Researcher: The target is an actinomycete protein containing the fourth winged-helix domain of elongation factor SelB: MFHAPDADELASLGLGTRELAAAERTGRLLRLHDGIVLLPTAPALAMRTLTRLEQPFTTSQAQQALNTTRRIVVPLLEYLDSRVWTRRLDANHRVVVGQNH

The starting design is a nanobody: QVQLQESGGGLVQPGGSLRLSCAASGSISSLNYIGWYRQDPGKGRELVALIRRNGRIEYAGSVKGRFTISRDNAKNTVYLEMSSLKPEDTAVYYCNALEKLSEGIVELFWGQGTQVTVSS

Backbone model:
Amino acid sequence: MFHAPDADELASLGLGTRELAAAERTGRLLRLHDGIVLLPTAPALAMRTLTRLEQPFTTSQAQQALNTTRRIVVPLLEYLDSRVWTRRLDANHRVVVGQNH
Amino acid sequence: QVQLQESGGGLVQPGGSLRLSCAASGSISSLNYIGWYRQDPGKGRELVALIRRNGRIEYAGSVKGRFTISRDNAKNTVYLEMSSLKPEDTAVYYCNALEKLSEGIVELFWGQGTQVTVSS
Repeated sequence: MFHAPDADELASLGLGTRELAAAERTGRLLRLHDGIVLLPTAPALAMRTLTRLEQPFTTSQAQQALNTTRRIVVPLLEYLDSRVWTRRLDANHRVVVGQNH
Repeated sequence: QVQLQESGGGLVQPGGSLRLSCAASGSISSLNYIGWYRQDPGKGRELVALIRRNGRIEYAGSVKGRFTISRDNAKNTVYLEMSSLKPEDTAVYYCNALEKLSEGIVELFWGQGTQVTVSS
């Protein structure tokens, strides 16, 4: 669930810049920074897992709980911060503060 | 609504000791965690120590062996005993806690902070 195609994989699927923008506008995918593309359901699913972690949790703990890589978990957590579903307490620690729908 | 009030900060010489207190306006036994963060002006905030509801304690590596966190649930108070203080321990120390109100809903609390200055 928390795996993202790289640029070569996107190209092989015919998803260039124009196609990605169109898919994002229609809610078929979520674009995060650094070229990361996830399903629109990924943030809500991430929150279900992160809520079960001991609070505060670290970036590494989130990465392991979501079974993903740093390339994906960092932009995902920053997205959750921007939605105020999580709050960053320091360089390494966050807490869940928002409700997951 | 938990309110947190820190006390016990001050000026101390290197190698000295201080005891910080964090008094909560309500029960601390139900909090998911309670503990201490610190911040120098112009620098990022840093975890110092925390106690989870199950009693598990976490310390920053820079303070292990020198600082001790403890709690008194009957007095709704958390303590930070600081010893062997160094100039790099100079910061505003904040009490911080989290309370889980219901599934998926939490509240995050911060005190106003107490200054600790370690200076020769």

How does it sit on the target?

Modeller: All structures and binding changes here are computed, not measured, and numbering runs sequentially along each chain. From CDR1, the binder's Tyr33 rests on the target's Gln55, Pro56 and Val95. CDR2 offers Arg52 and Arg56 to the target's Glu54, framework residues Tyr37 and Leu47 meet its Leu89, Asp90 and His93, and CDR3 lies against its Val95 and Val97.

Researcher: Consider Ile105Arg, at a CDR3 position with no steady target contact. Does it raise, lower or preserve predicted binding?

Modeller: It raises it, giving a new incumbent. The arginine only grazes the target's Gln99, and the binder's Leu98 loses contact with Gln55, so the contacts leave the gain unexplained.

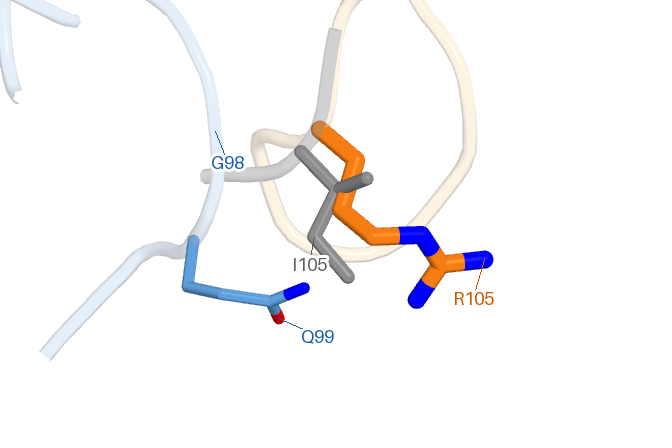
Ile105Arg beside the target's Gly98 and Gln99, with the old side chain gray, the new one orange and target residues blue. Only one of the repeated predictions is pictured each time, with dashes for its possible hydrogen bonds; the description keeps to bonds found in a majority of the models.

Researcher: Leu98, in CDR3, rests on the target's Val95. Is Leu98Val predicted to strengthen or weaken binding?

Modeller: Weaken it, so leucine stays. Valine hardly reaches Val95, and the shorter side chain probably buries less of that nonpolar surface.

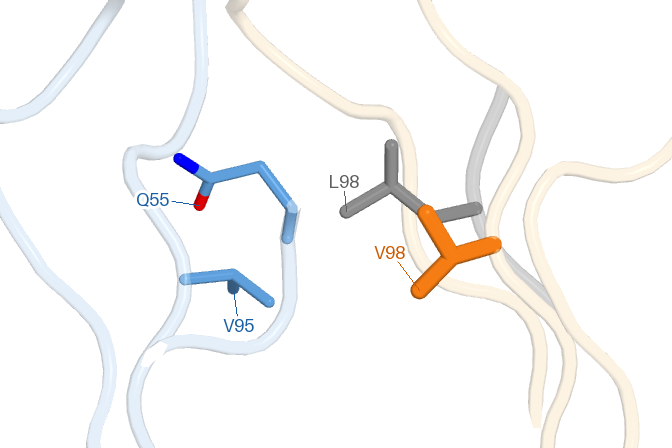
Leu98Val with the target's Gln55 and Val95.

Researcher: True or false: Leu98Tyr, at that same contact with Val95, would outperform the incumbent in predicted binding.

Modeller: True, and it is carried forward. Tyrosine lies against the target's Gln55 and Val95 and hydrogen-bonds to the Val96 backbone, while the binder's Lys100 gains a bond to the backbone of the target's Thr51. A broad ring with a polar tip seems to suit this mixed surface.

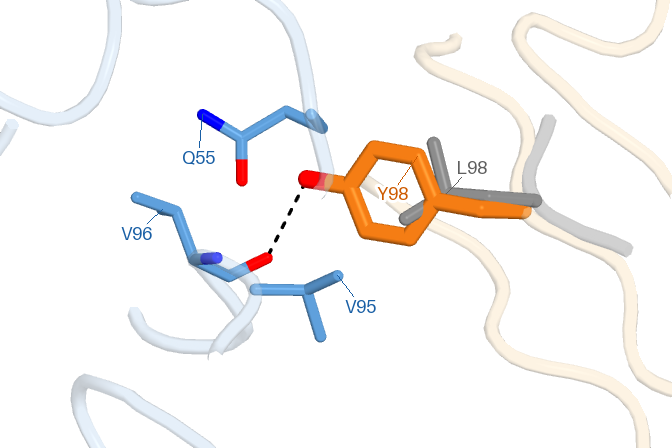
Leu98Tyr with the target's Gln55, Val95 and Val96.

Researcher: Tyr33 covers the target's Gln55, Pro56 and Val95. True or false: Tyr33Ile would boost predicted affinity.

Modeller: False; it drops sharply. Isoleucine merely brushes Gln55 and Pro56, and the binder's Tyr98 and Lys100 lose their hydrogen bonds. The ring may both cover the target and help position CDR3.

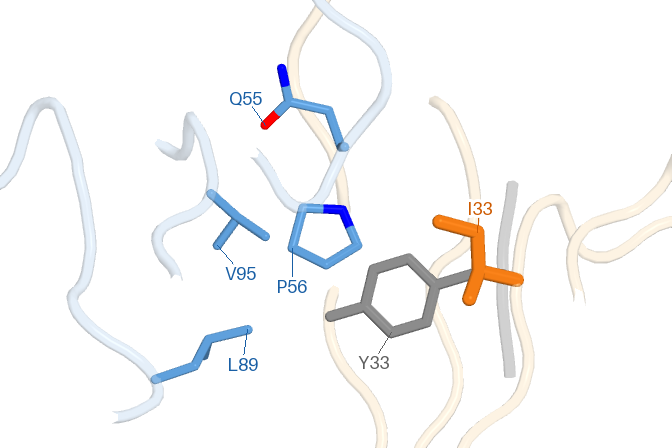
Tyr33Ile with the target's Gln55, Pro56, Leu89 and Val95.

Researcher: Tell me whether Tyr33Leu/Asn96Asp gains or loses predicted affinity. It alters that same ring and a CDR3 asparagine that grazes the target's Leu89.

Modeller: It loses a great deal, and no reliable pose emerges. Removing the ring or putting a charge near leucine could each hurt, but the pair cannot separate them.

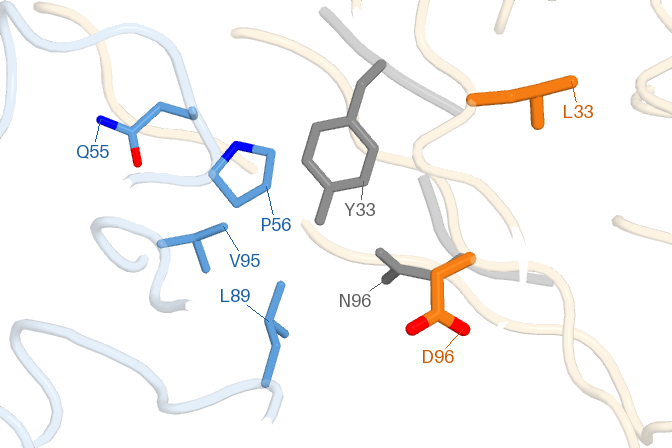
Tyr33Leu/Asn96Asp with the target's Gln55, Pro56, Leu89 and Val95.

Researcher: Is modelled complex formation favoured or disfavoured by Tyr33Lys, again at the Gln55, Pro56 and Val95 patch?

Modeller: Strongly disfavoured. Lysine just skims Gln55, CDR3 contacts shift, and the same two hydrogen bonds vanish. Its length is apparently no substitute for a flat aromatic face.

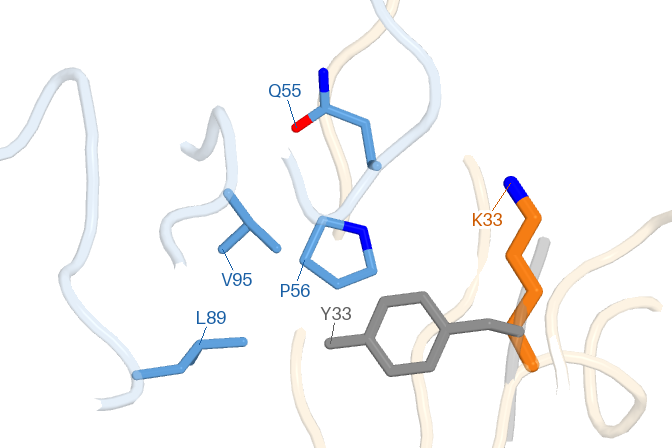
Tyr33Lys with the target's Gln55, Pro56, Leu89 and Val95.

Researcher: Consider Arg56Tyr, where the CDR2 arginine forms a salt bridge with the target's Glu54. Does predicted binding rise, fall or hold?

Modeller: It holds, and the incumbent stays. Tyrosine makes no lasting contact, so that bridge looks dispensable, perhaps because the binder's Arg52 still pairs with Glu54.

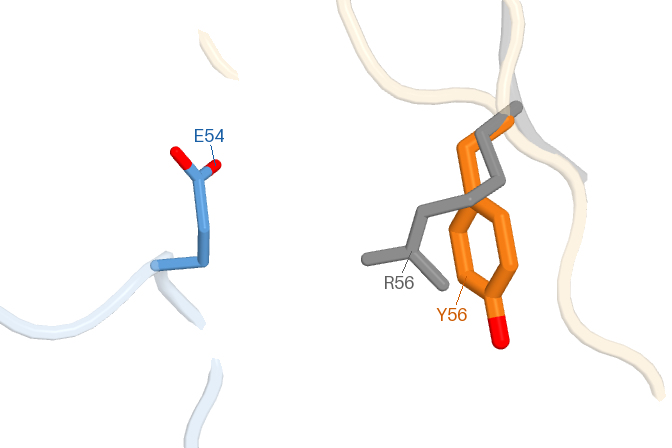
Arg56Tyr with the target's Glu54.

Researcher: Leu50, in CDR2, rests on the target's Pro56, and Tyr98 meets its Gln55, Val95 and Val96. Is Leu50Arg/Tyr98Phe predicted to strengthen or weaken binding?

Modeller: Weaken it greatly, with no dependable pose. Phenylalanine lacks the hydroxyl for hydrogen bonding, and arginine brings charge to a nonpolar contact. Either or both could be responsible.

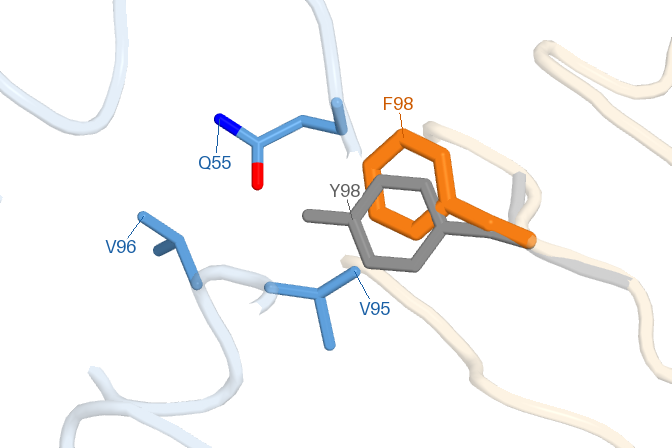
Tyr98Phe, with the variant laid onto the earlier design's pose, beside the target's Gln55, Val95 and Val96.

Researcher: Asn96 has only its light contact with the target's Leu89. True or false: Asn96Ser would outperform the incumbent in predicted binding.

Modeller: False, it would underperform. Serine has no steady contact, and the binder's Leu108 leaves the target's Val95. The asparagine may support neighbouring side chains more than it holds the target directly.

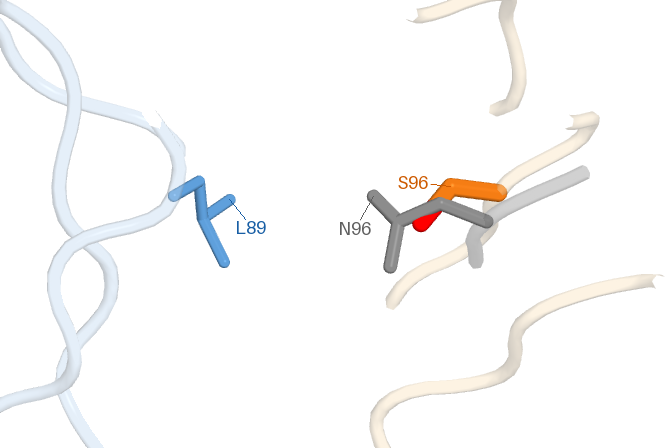
Asn96Ser with the target's Leu89.

Researcher: True or false: Leu50Tyr/Asn96Glu, at the contacts with the target's Pro56 and Leu89, would boost predicted affinity.

Modeller: False; it falls steeply. Both new residues keep those contacts, but the binder's Tyr37 loses Leu89 and Asp90, and its Leu108 loses Val95. The added bulk or charge may disturb nearby packing, though neither replacement can be singled out.

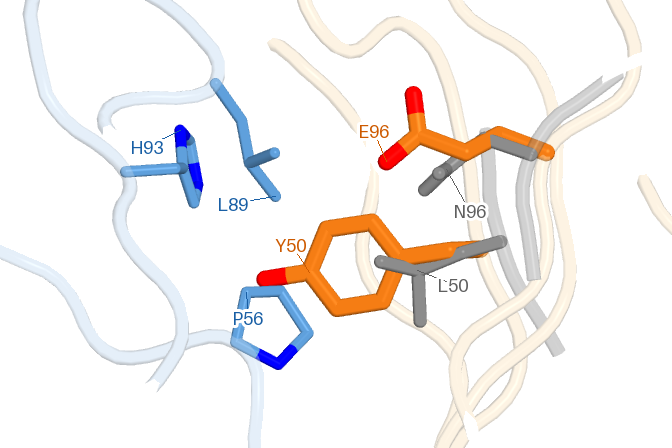
Leu50Tyr/Asn96Glu with the target's Pro56, Leu89 and His93.

Researcher: Arg52 lies against the target's Glu54, forms a salt bridge with it and hydrogen-bonds to the Gln55 backbone. Asn96 grazes Leu89. Does Arg52His/Asn96Gly gain or lose predicted affinity?

Modeller: It loses heavily, and the pose is too uncertain to read. Glycine removes whatever support Asn96 provides, but this round cannot apportion the loss.

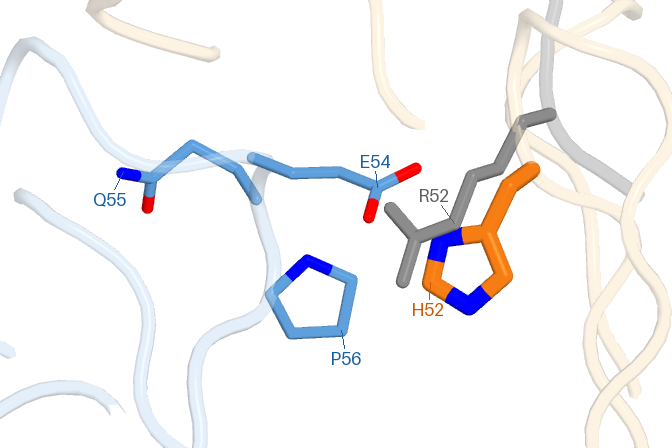
Arg52His with the target's Glu54, Gln55 and Pro56.

Researcher: Is modelled complex formation favoured or disfavoured by Tyr98Met, where the tyrosine covers the target's Gln55 and Val95 and bonds to the Val96 backbone?

Modeller: Strongly disfavoured. Methionine keeps both packing contacts but lacks the hydrogen bond. That suggests the hydroxyl, the rigid ring or both matter beyond simply filling space.

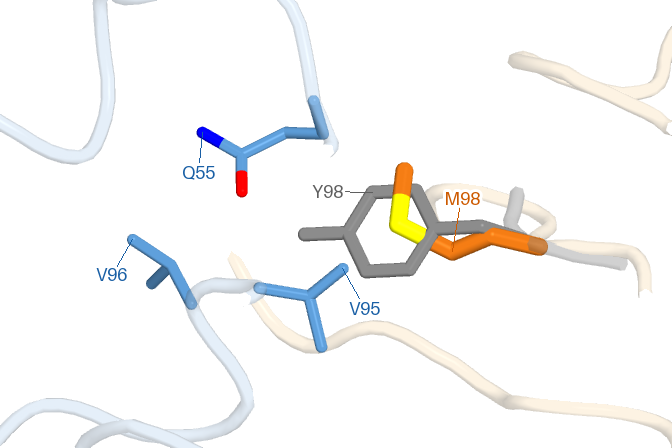
Tyr98Met with the target's Gln55, Val95 and Val96.

Researcher: Consider Tyr98Ile, at those same contacts. Does it raise, lower or preserve predicted binding?

Modeller: It lowers it greatly, leaving no trustworthy pose. Isoleucine is short and branched near the backbone, like valine, and presumably supplies neither tyrosine's reach nor its polar tip.

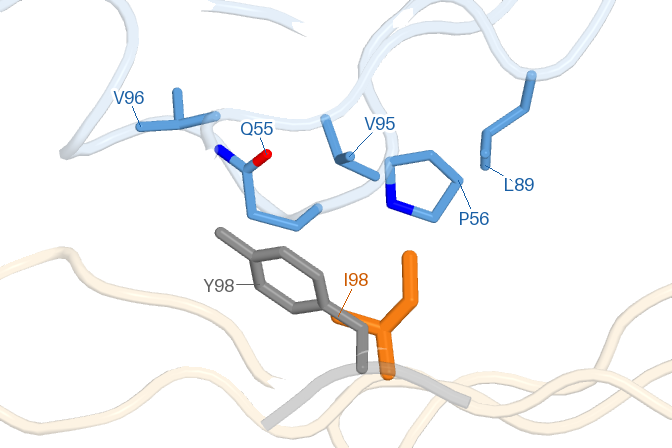
Tyr98Ile with the target's Gln55, Pro56, Leu89, Val95 and Val96.

Researcher: Asn54, in the binder's CDR2, lightly touches the target's Glu54. Is Asn54Arg predicted to strengthen or weaken binding?

Modeller: Neither; predicted binding stays about the same, so asparagine remains. Arginine finds no steady partner. An opposite charge nearby seems to add little unless the side chains actually meet.

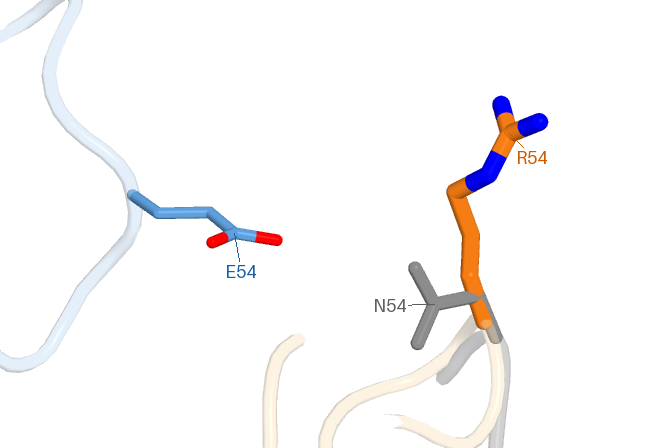
Asn54Arg with the target's Glu54.

Researcher: True or false: Asn96Ile, next to the target's Leu89, would outperform the incumbent in predicted binding.

Modeller: False, it would fall far behind, without a credible pose. A nonpolar residue might seem a match for leucine, but with serine also faring poorly, asparagine's particular shape and polarity appear to matter.

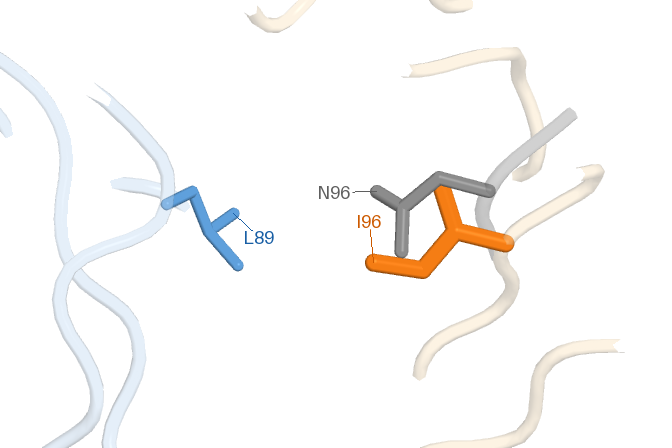
Asn96Ile with the target's Leu89.

Researcher: True or false: Arg52Tyr, replacing the arginine that engages the target's Glu54 and Gln55, would boost predicted affinity.

Modeller: False; it stays about level, and the incumbent stands. Tyrosine gives up the salt bridge and hydrogen bond but lies against Glu54 and Pro56. Ring packing may compensate for the polar contacts.

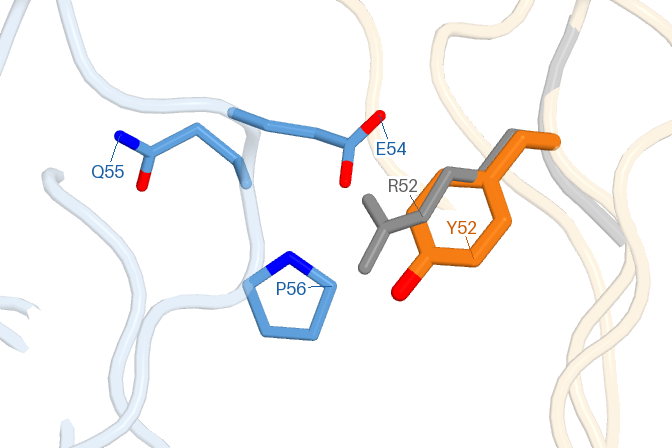
Arg52Tyr with the target's Glu54, Gln55 and Pro56.

Researcher: Tell me whether Arg52His/Val106Gly gains or loses predicted affinity. Arg52 has those same partners, and Val106, in CDR3, rests on the target's Val97.

Modeller: It gains, and becomes the incumbent. Histidine lies against Glu54, while Gly106 makes a backbone-to-backbone hydrogen bond with Val97, perhaps because glycine lets the chains approach. Neither replacement is tested alone, so they share the credit. Histidine's showing here does point to Asn96Gly as the likelier cause of the earlier loss.

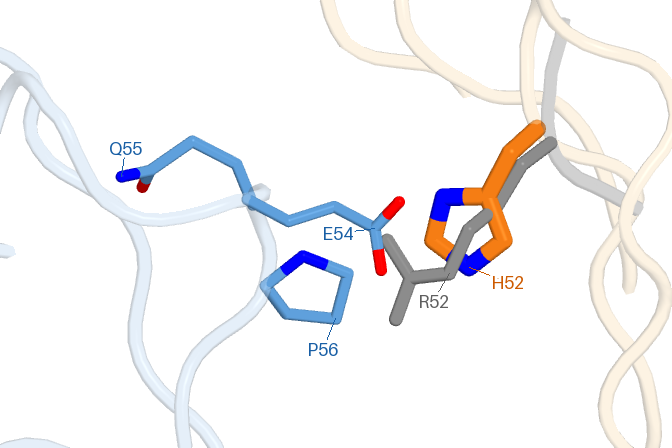
Arg52His with the target's Glu54, Gln55 and Pro56.

Researcher: Arg56 bridges to the target's Glu54, and Tyr98 still meets its Gln55, Val95 and Val96. Is modelled complex formation favoured or disfavoured by Arg56Leu/Tyr98Arg?

Modeller: Strongly disfavoured, with no convincing pose. Losing Tyr98 is the natural suspect, given its other replacements. But with histidine at 52, Arg56 supplies the remaining salt bridge to Glu54, so its removal may matter too.

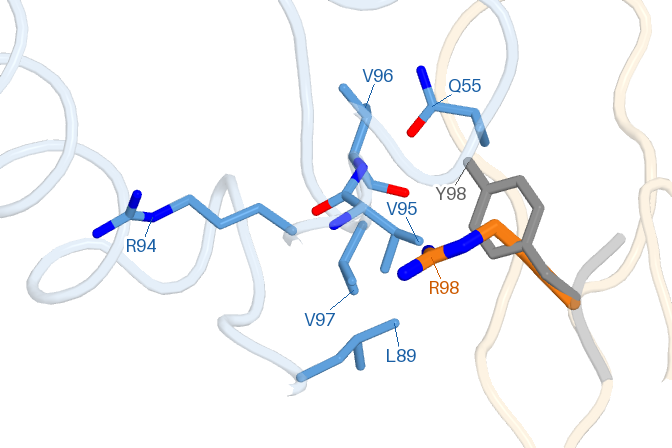
Tyr98Arg, with the variant laid onto the earlier design's pose, beside the target's Gln55, Leu89, Val95 and Val96.

Researcher: Which design comes out best overall?

Modeller: The one carrying Arg52His/Leu98Tyr/Ile105Arg/Val106Gly. It has a confidently modelled interface and far better predicted binding than the start. Its sequence is: QVQLQESGGGLVQPGGSLRLSCAASGSISSLNYIGWYRQDPGKGRELVALIHRNGRIEYAGSVKGRFTISRDNAKNTVYLEMSSLKPEDTAVYYCNAYEKLSEGRGELFWGQGTQVTVSS

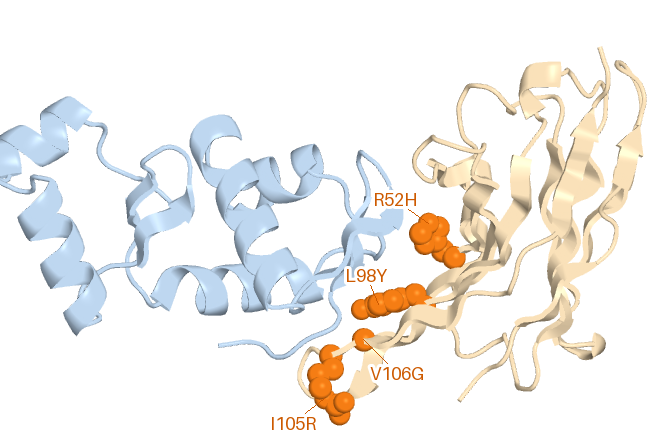
The whole final complex, with the target pale blue, the binder pale orange and side chains that differ from the start as orange spheres.

Researcher: What does this target want from a binder?

Modeller: The predictions favour two tyrosines, at binder positions 33 and 98, over the target's Gln55 and Val95, with the first covering Pro56 and the second hydrogen-bonding to the Val96 backbone. They also favour keeping Asn96, despite its slight direct contact. Around these, the binder's Leu50 rests on Pro56, Tyr37 and Leu108 cover Leu89, Leu47 meets Asp90 and His93, and Lys100 bonds to the Thr51 backbone.

Arg105 helps for unclear reasons, and His52 with Gly106 is favoured as a pair. The binder's side facing Glu54 looks more forgiving: positions 52, 54 and 56 each tolerate a single replacement, though removing both salt bridges is never tested in isolation.

The predictions argue against aliphatic or charged substitutes for either tyrosine, and against replacing Asn96. Larger residues at 50 warrant caution, although they appear only alongside other replacements.